Shaping a nanobody against a bacterial GIY-YIG domain protein

An arginine projects from a helix of the target, a bacterial GIY-YIG domain-containing protein, placing a positive charge beside a strand and a proline-rich loop. The binder facing this site is a 119-residue nanobody.

Target sequence: MWHVYILKTKNGKLYTGITKDLTRRMRQHNSGNGGRFTRAFGFKKLLYSEIQPTRSHALKRESQIKTWPRNKKLTLVSKSPHPRKNS

Starting nanobody: QVQLQESGGGLVQAGGSLRLSCAASGFTVSTYWMGWYRQAPGKEREFVAAILVDGATLYADSVKGRFTISRDNAKNTVYLQMNSLKPEDTAVYYCAAMRTYYPDIKLYWGQGTQVTVSS

Predicted complex (target, then binder):
């Protein structure tokens, strides 16, 4: 199965990506080996993930999310059941 | 604690319909990724359908146009409406739920409900 995810950088930017192994991919981002974007801006935390059944579905969904304005990405993130930060 | 309880399986003739239900407890279904998988004897468990946190729906190509996933937030339940059933749809159907963020990303499974489609 494939994951489509949104992470937050240390300077507050949002990054969307896909992977077959979410835990391994987050370790890559955290160690500066996840690619240019998170190496440049620093990995802070994973905000959101979802399962997609195939790579093709994951790529299509990734492309769709990348076209969204920041507030739409954050709306998707905020539907998570987790407690909100006070800041 | 997360619990998922499937129901609605049974024996049905080819061309018939069934509706599966997945009653959830320990979380709100609209805040999780919710899906259905199935496993036929001797095969790997395969994706059937999902409803995403934002309400978007996904279907395996083999069921598209015949199956519909939906949720009822008041009953905290997800449904799989299965129409135009074929013998190839015979499997144990599993409800699945996933939290949407790390490190708490974990896929939870129900016990399964048998669907048997006779020709």

Binding was never measured; every structure and outcome here is a computed prediction. Residues are numbered sequentially along each chain, not by an antibody scheme, and all swaps are in the binder.

At the start, the binder's three recognition loops share the site. Trp33 in CDR1 and Met98 in CDR3 rest on the target's strand at Glu50 and Ile51, Asp54 in CDR2 pairs with the target's Arg61, and Tyr101 in CDR3 meets the target's loop at His82.

Q: Is L58H an upgrade on the starting design?

A: No, it is a predicted downgrade. Leu58 in CDR2 lies against the target's Gln52. Histidine keeps that contact and adds a hydrogen bond to it, while the backbone of the binder's Thr100 gains one to the target's Ser49. These gains do not explain the decline, and leucine stays.

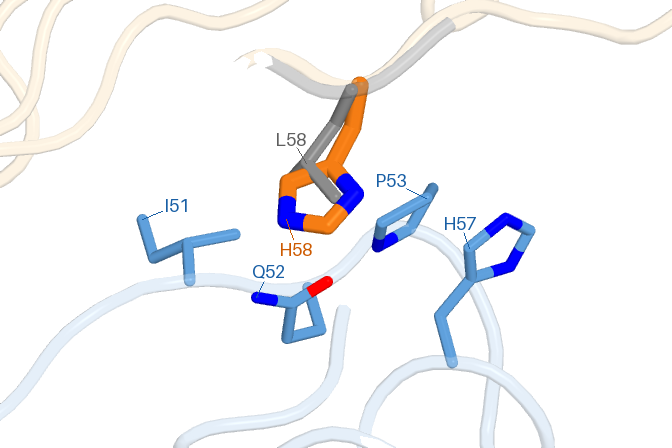
L58H, with the old side chain in gray, the new one in orange, and target residues Ile51, Gln52, Pro53 and His57 in blue. Throughout, dashed lines are the polar contacts of just the one model drawn; the discussion ignores those that don't recur across predictions.

Q: Is the V53W version a better binder than the best design so far?

A: No, it is predicted to be far poorer. Val53 in CDR2 sits against the target's Tyr48 and Lys79. With tryptophan there, the nanobody cannot be placed reliably, perhaps because the double ring needs more room than this spot offers.

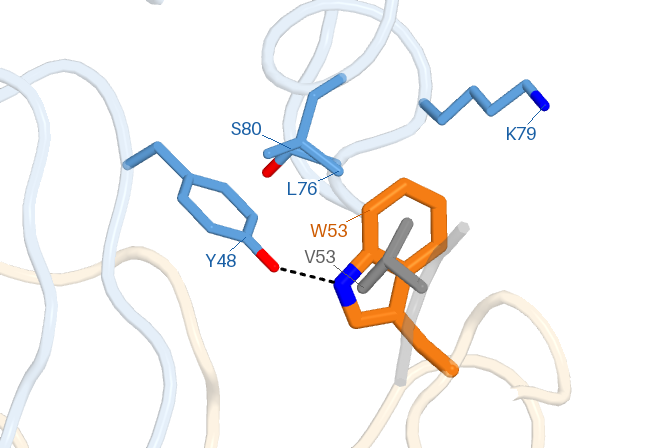
V53W beside target residues Tyr48, Leu76, Lys79 and Ser80.

Q: Evaluate D54K: better binder, worse binder, or equivalent?

A: A far worse binder, as modelled. The binder's Asp54 forms a salt bridge with the target's Arg61 and touches its Leu76. Lysine leaves no dependable complex, probably because it replaces an attraction with two neighboring positive charges.

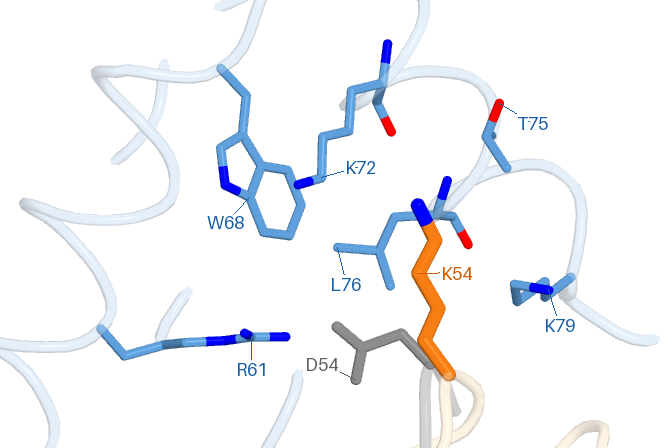
D54K laid onto the earlier pose, near target residues Arg61, Trp68, Leu76 and Lys79.

Q: Should I prioritize W33H when choosing which binders to make?

A: No, deprioritize it; predicted binding falls sharply. The binder's Trp33 covers the target's Glu50 and Ile51 and hydrogen-bonds to the backbone of the latter. The histidine design finds no convincing placement. Its smaller, more polar ring may cover the isoleucine poorly.

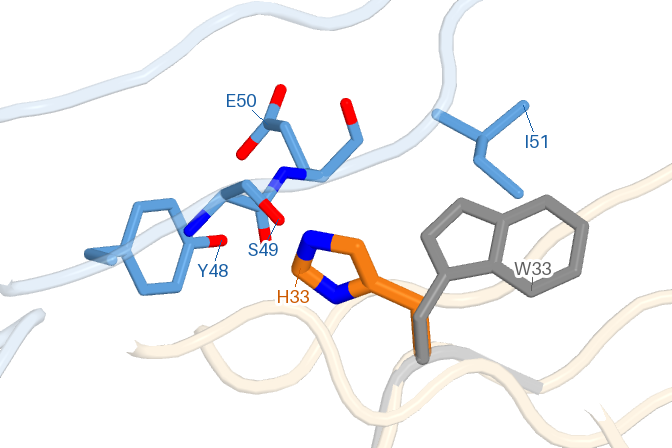
W33H laid onto the earlier pose, along target residues Tyr48 to Ile51.

Q: Is M98Q harmful or helpful to the complex with the target?

A: Neither; it is predicted to be roughly neutral. The binder's Met98 leans on the target's Glu50 and Ile51. Glutamine gives up the first contact, keeps the second and adds a hydrogen bond to the isoleucine's backbone. Gain and loss may cancel, and methionine stays.

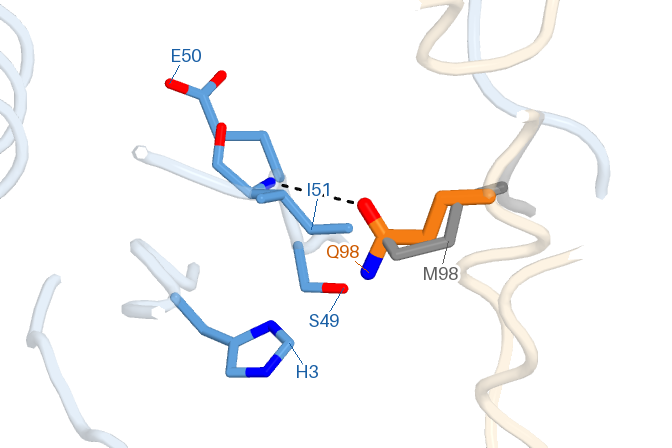
M98Q beside target residues His3, Ser49, Glu50 and Ile51.

Q: Is W33K an upgrade?

A: No, it is a large predicted downgrade. Where tryptophan lies across the target's Glu50 and Ile51, lysine yields no trustworthy arrangement. Pairing with the glutamate might look attractive, but a flexible, charged chain is probably a poor substitute for a flat hydrophobic face.

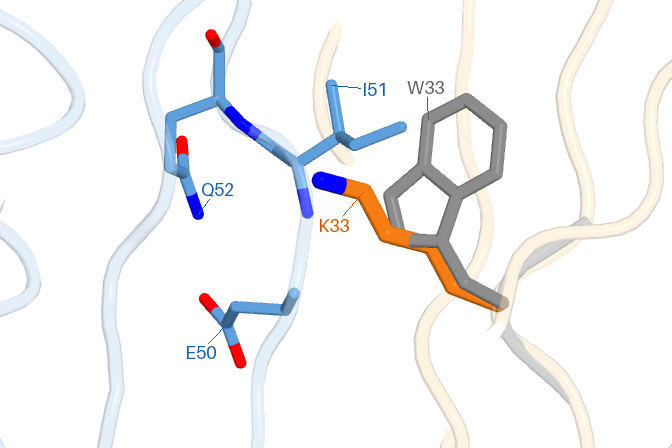
W33K laid onto the earlier pose, near target residues Glu50, Ile51 and Gln52.

Q: Does the D54N version bind better than the best design so far?

A: No, it is expected to bind far more poorly. Asparagine has nearly the shape of aspartate but cannot form the salt bridge with the target's Arg61, and the complex becomes uncertain. So small a change suggests that the negative charge itself matters.

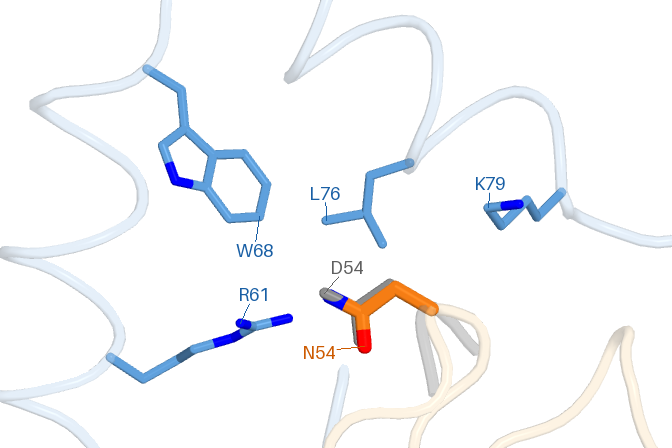
D54N laid onto the earlier pose, near target residues Arg61, Trp68, Leu76 and Lys79.

Q: Evaluate L52F: better binder, worse binder, or equivalent?

A: A much worse binder in the prediction. Leu52 in CDR2 only grazes the target's Glu50, Ile51, Gln52 and Arg61, yet phenylalanine leaves the binding geometry unresolved. Light contact need not mean spare room, and a rigid ring may not fit between strand and helix.

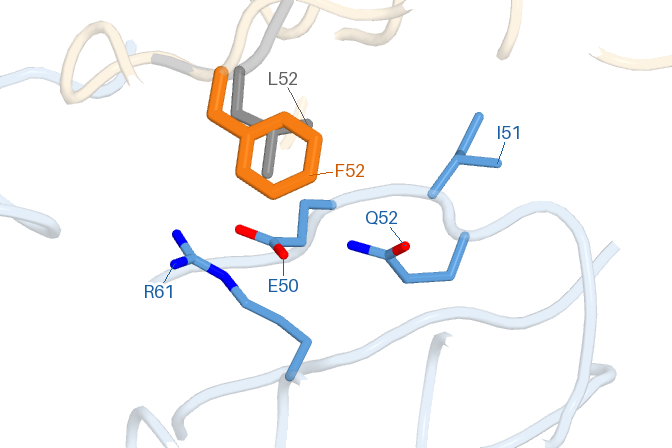
L52F beside target residues Glu50, Ile51, Gln52 and Arg61.

Q: Should D54Q be a priority among the binders to make?

A: No; computed binding drops steeply. Glutamine is longer than aspartate and uncharged, and no reliable interface replaces the one built around the target's Arg61. Like lysine and asparagine, it points to a need for the salt bridge.

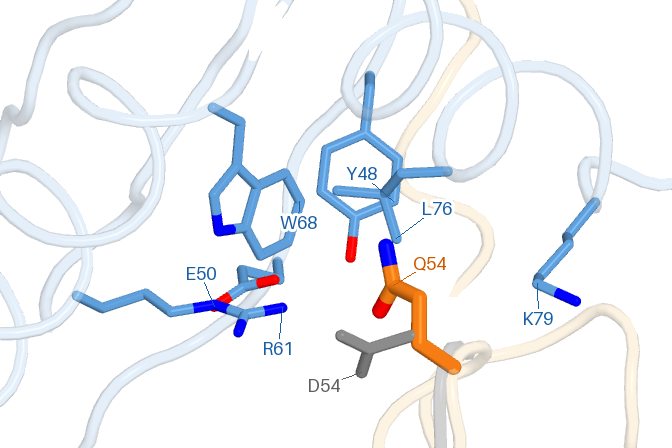
D54Q laid onto the earlier pose, near target residues Tyr48, Glu50, Arg61 and Leu76.

Q: Is W33N harmful or helpful to the complex?

A: Very harmful, by prediction. Small, polar asparagine offers little to replace tryptophan's cover over the target's Glu50 and Ile51, and the nanobody has no clear placement. Together with histidine and lysine, it suggests that this position needs hydrophobic bulk. The starting nanobody remains the best design so far.

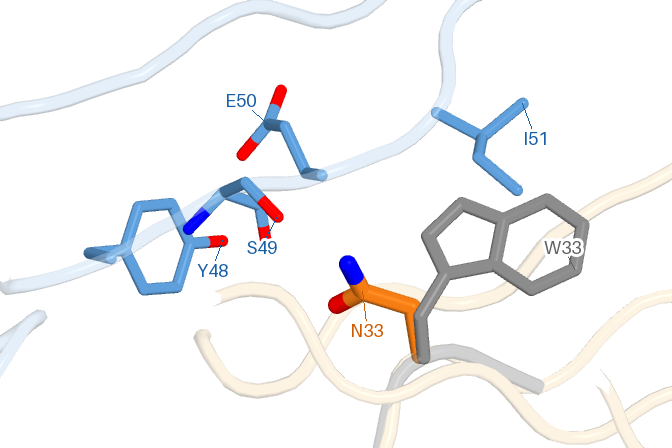
W33N laid onto the earlier pose, along target residues Tyr48 to Ile51.

Q: Is Y101N an upgrade?

A: Yes, it is a predicted upgrade, and it is carried forward. Tyr101 in CDR3 rests on the target's His82. Asparagine instead sits against the target's Ser80 and hydrogen-bonds to the backbone of its Pro81. A short amide seems to suit the polar groups of this loop better than a large ring does.

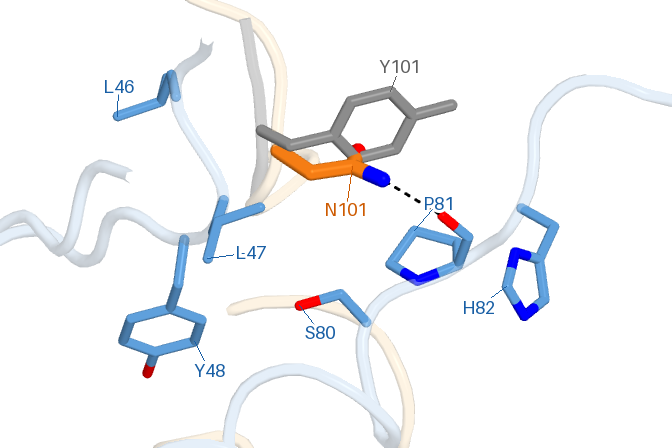
Y101N beside target residues Tyr48, Ser80, Pro81 and His82.

Q: Is the M98G version a better binder than the best design so far, which carries Y101N?

A: Yes, it is modelled as the better binder, and the swap is kept. Methionine's contacts with the target's Glu50 and Ile51 shrink to a faint touch on Ile51. Elsewhere, the binder's Leu52 now meets the target's Arg61, and the binder's Leu58 meets the target's Pro53 and His57. In exchange, the binder's Trp33 leaves the target's Glu50, and the binder's Thr100 loses its backbone hydrogen bond with the target's Ser49. Removing the side chain may let the nanobody settle closer to the helix.

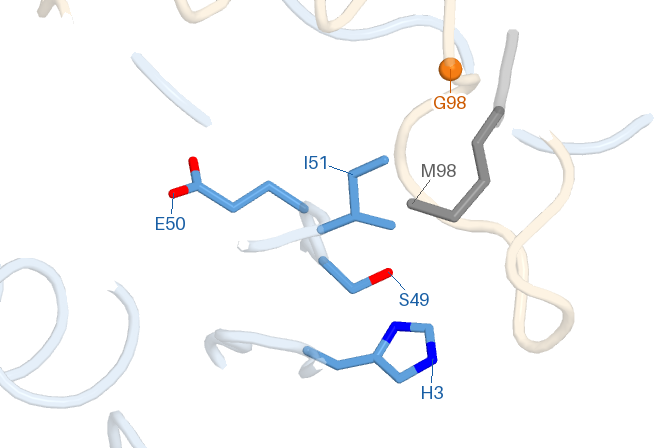
M98G beside target residues His3, Ser49, Glu50 and Ile51.

Q: Evaluate W33F+I105G: better binder, worse binder, or equivalent?

A: A better binder, as predicted, so both swaps join the best design so far. The binder's Phe33 still covers the target's Ile51, though without tryptophan's hydrogen bond. Ile105 in CDR3 by now lies against the target's Met1, His3 and Ile51, which glycine only brushes. The binder's Val53 also loses contact with the target's Leu76, and the binder's Pro103 loses a backbone hydrogen bond to the target's His3. These losses do not account for the gain, and neither swap can be credited alone. Still, a nonpolar aromatic ring appears sufficient at binder position 33 in this setting.

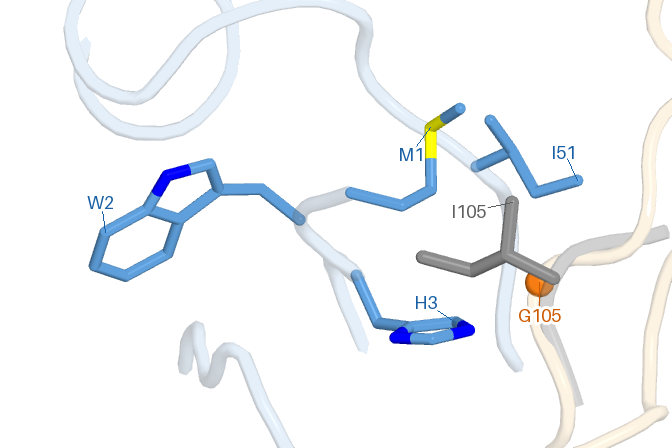
I105G beside target residues Met1, Trp2, His3 and Ile51.

Q: Should I prioritize V53N when choosing which binders to make?

A: No, deprioritize it; expected binding falls. The binder's Val53 rests on the target's Lys79. Asparagine trades that for hydrogen bonds to the target's Tyr48 and Ser80, while the binder's Asn101 loses its own bond to that serine. The new amide may be competing for a partner already in use.

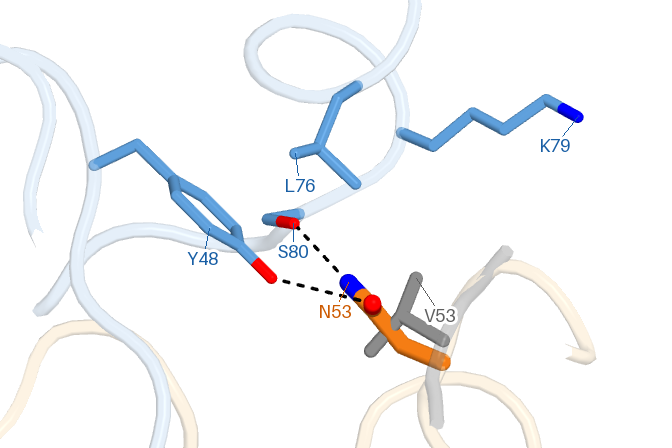
V53N beside target residues Tyr48, Leu76, Lys79 and Ser80.

Q: Is N101Y, which restores the original residue, harmful or helpful to the complex?

A: Harmful, in the prediction. The binder's Asn101 now uses its side chain to hydrogen-bond to the target's Ser80 and to the target backbone at Ser49 and Pro81. Tyrosine loses these bonds, keeps those from its own backbone to Ser49, and spreads over the target's Leu46, Leu47, His82 and Pro83. The binder's Val53, Asp54 and Thr100 also gain contacts with the target's Tyr48, Lys79 and Ser80, respectively. The amide's bonds seem to be worth more than all of this, and asparagine stays.

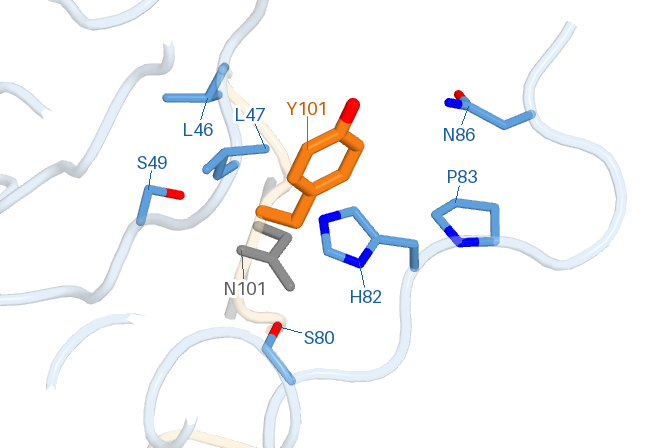
N101Y beside target residues Leu46, Leu47, Ser49, Ser80, His82 and Pro83.

Q: Is G98E an upgrade?

A: No, it is a severe computed downgrade. The binder's Gly98 scarcely reaches the target's Ile51, and glutamate leaves no credible complex. Methionine and glutamine are both accommodated in earlier designs, so the trouble may be a negative charge near the target's Glu50, possibly compounded by renewed bulk.

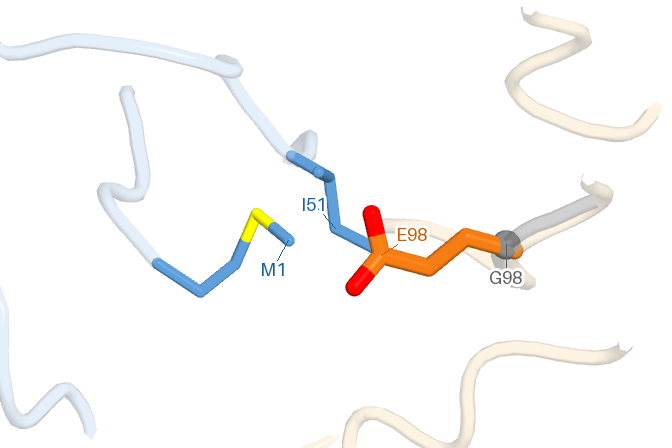
G98E laid onto the earlier pose, near target residues Met1 and Ile51.

Q: Is the V53P version a better binder than the best design so far?

A: No, it is predicted to be poorer. Valine touches the target's Lys79, whereas proline makes no lasting contact with the target. Its ring may also constrain the CDR2 backbone unfavorably, and valine stays.

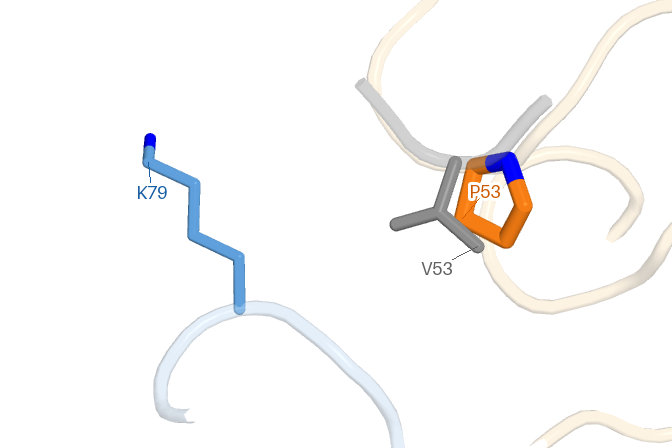
V53P beside target residue Lys79.

The best design overall carries W33F+M98G+Y101N+I105G. It is predicted to bind far better than the start, with a confidently modelled interface.

Final nanobody: QVQLQESGGGLVQAGGSLRLSCAASGFTVSTYFMGWYRQAPGKEREFVAAILVDGATLYADSVKGRFTISRDNAKNTVYLQMNSLKPEDTAVYYCAAGRTNYPDGKLYWGQGTQVTVSS

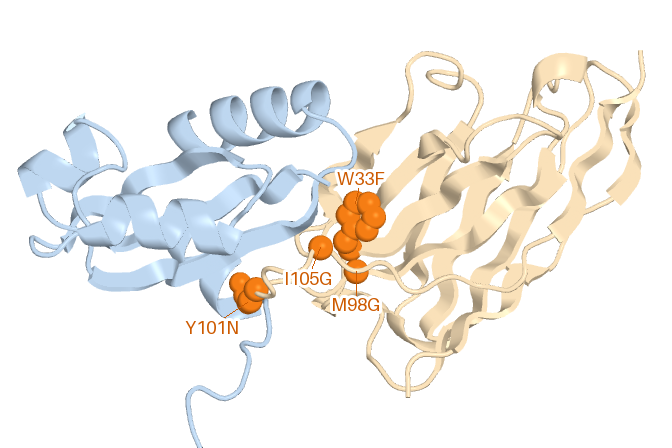
The whole final complex, with the target in pale blue, the binder in pale orange, and the side chains that differ from the start as orange spheres.

Against this target, the predictions favor a binder with three anchors: a negatively charged aspartate at position 54 for the target's Arg61, a hydrophobic aromatic ring at 33 over the target's Ile51, and an asparagine at 101 linking the target's Ser49 to its Ser80 and Pro81. Around these, they favor modest aliphatic side chains in CDR2, with Leu52 on the target's Arg61, Val53 on its Lys79, and Leu58 on its Pro53 and His57. In CDR3 they favor glycine at 98, and accept it at 105 at least alongside Phe33.

The changes they disfavor in the binder are loss of the negative charge at 54, polar or charged replacements at 33, large rings at 52 or 53, asparagine or proline at 53, histidine at 58, tyrosine at 101 and glutamate at 98. Extra contacts alone are a poor guide here, since several designs gain hydrogen bonds or packing and are still predicted to bind less well.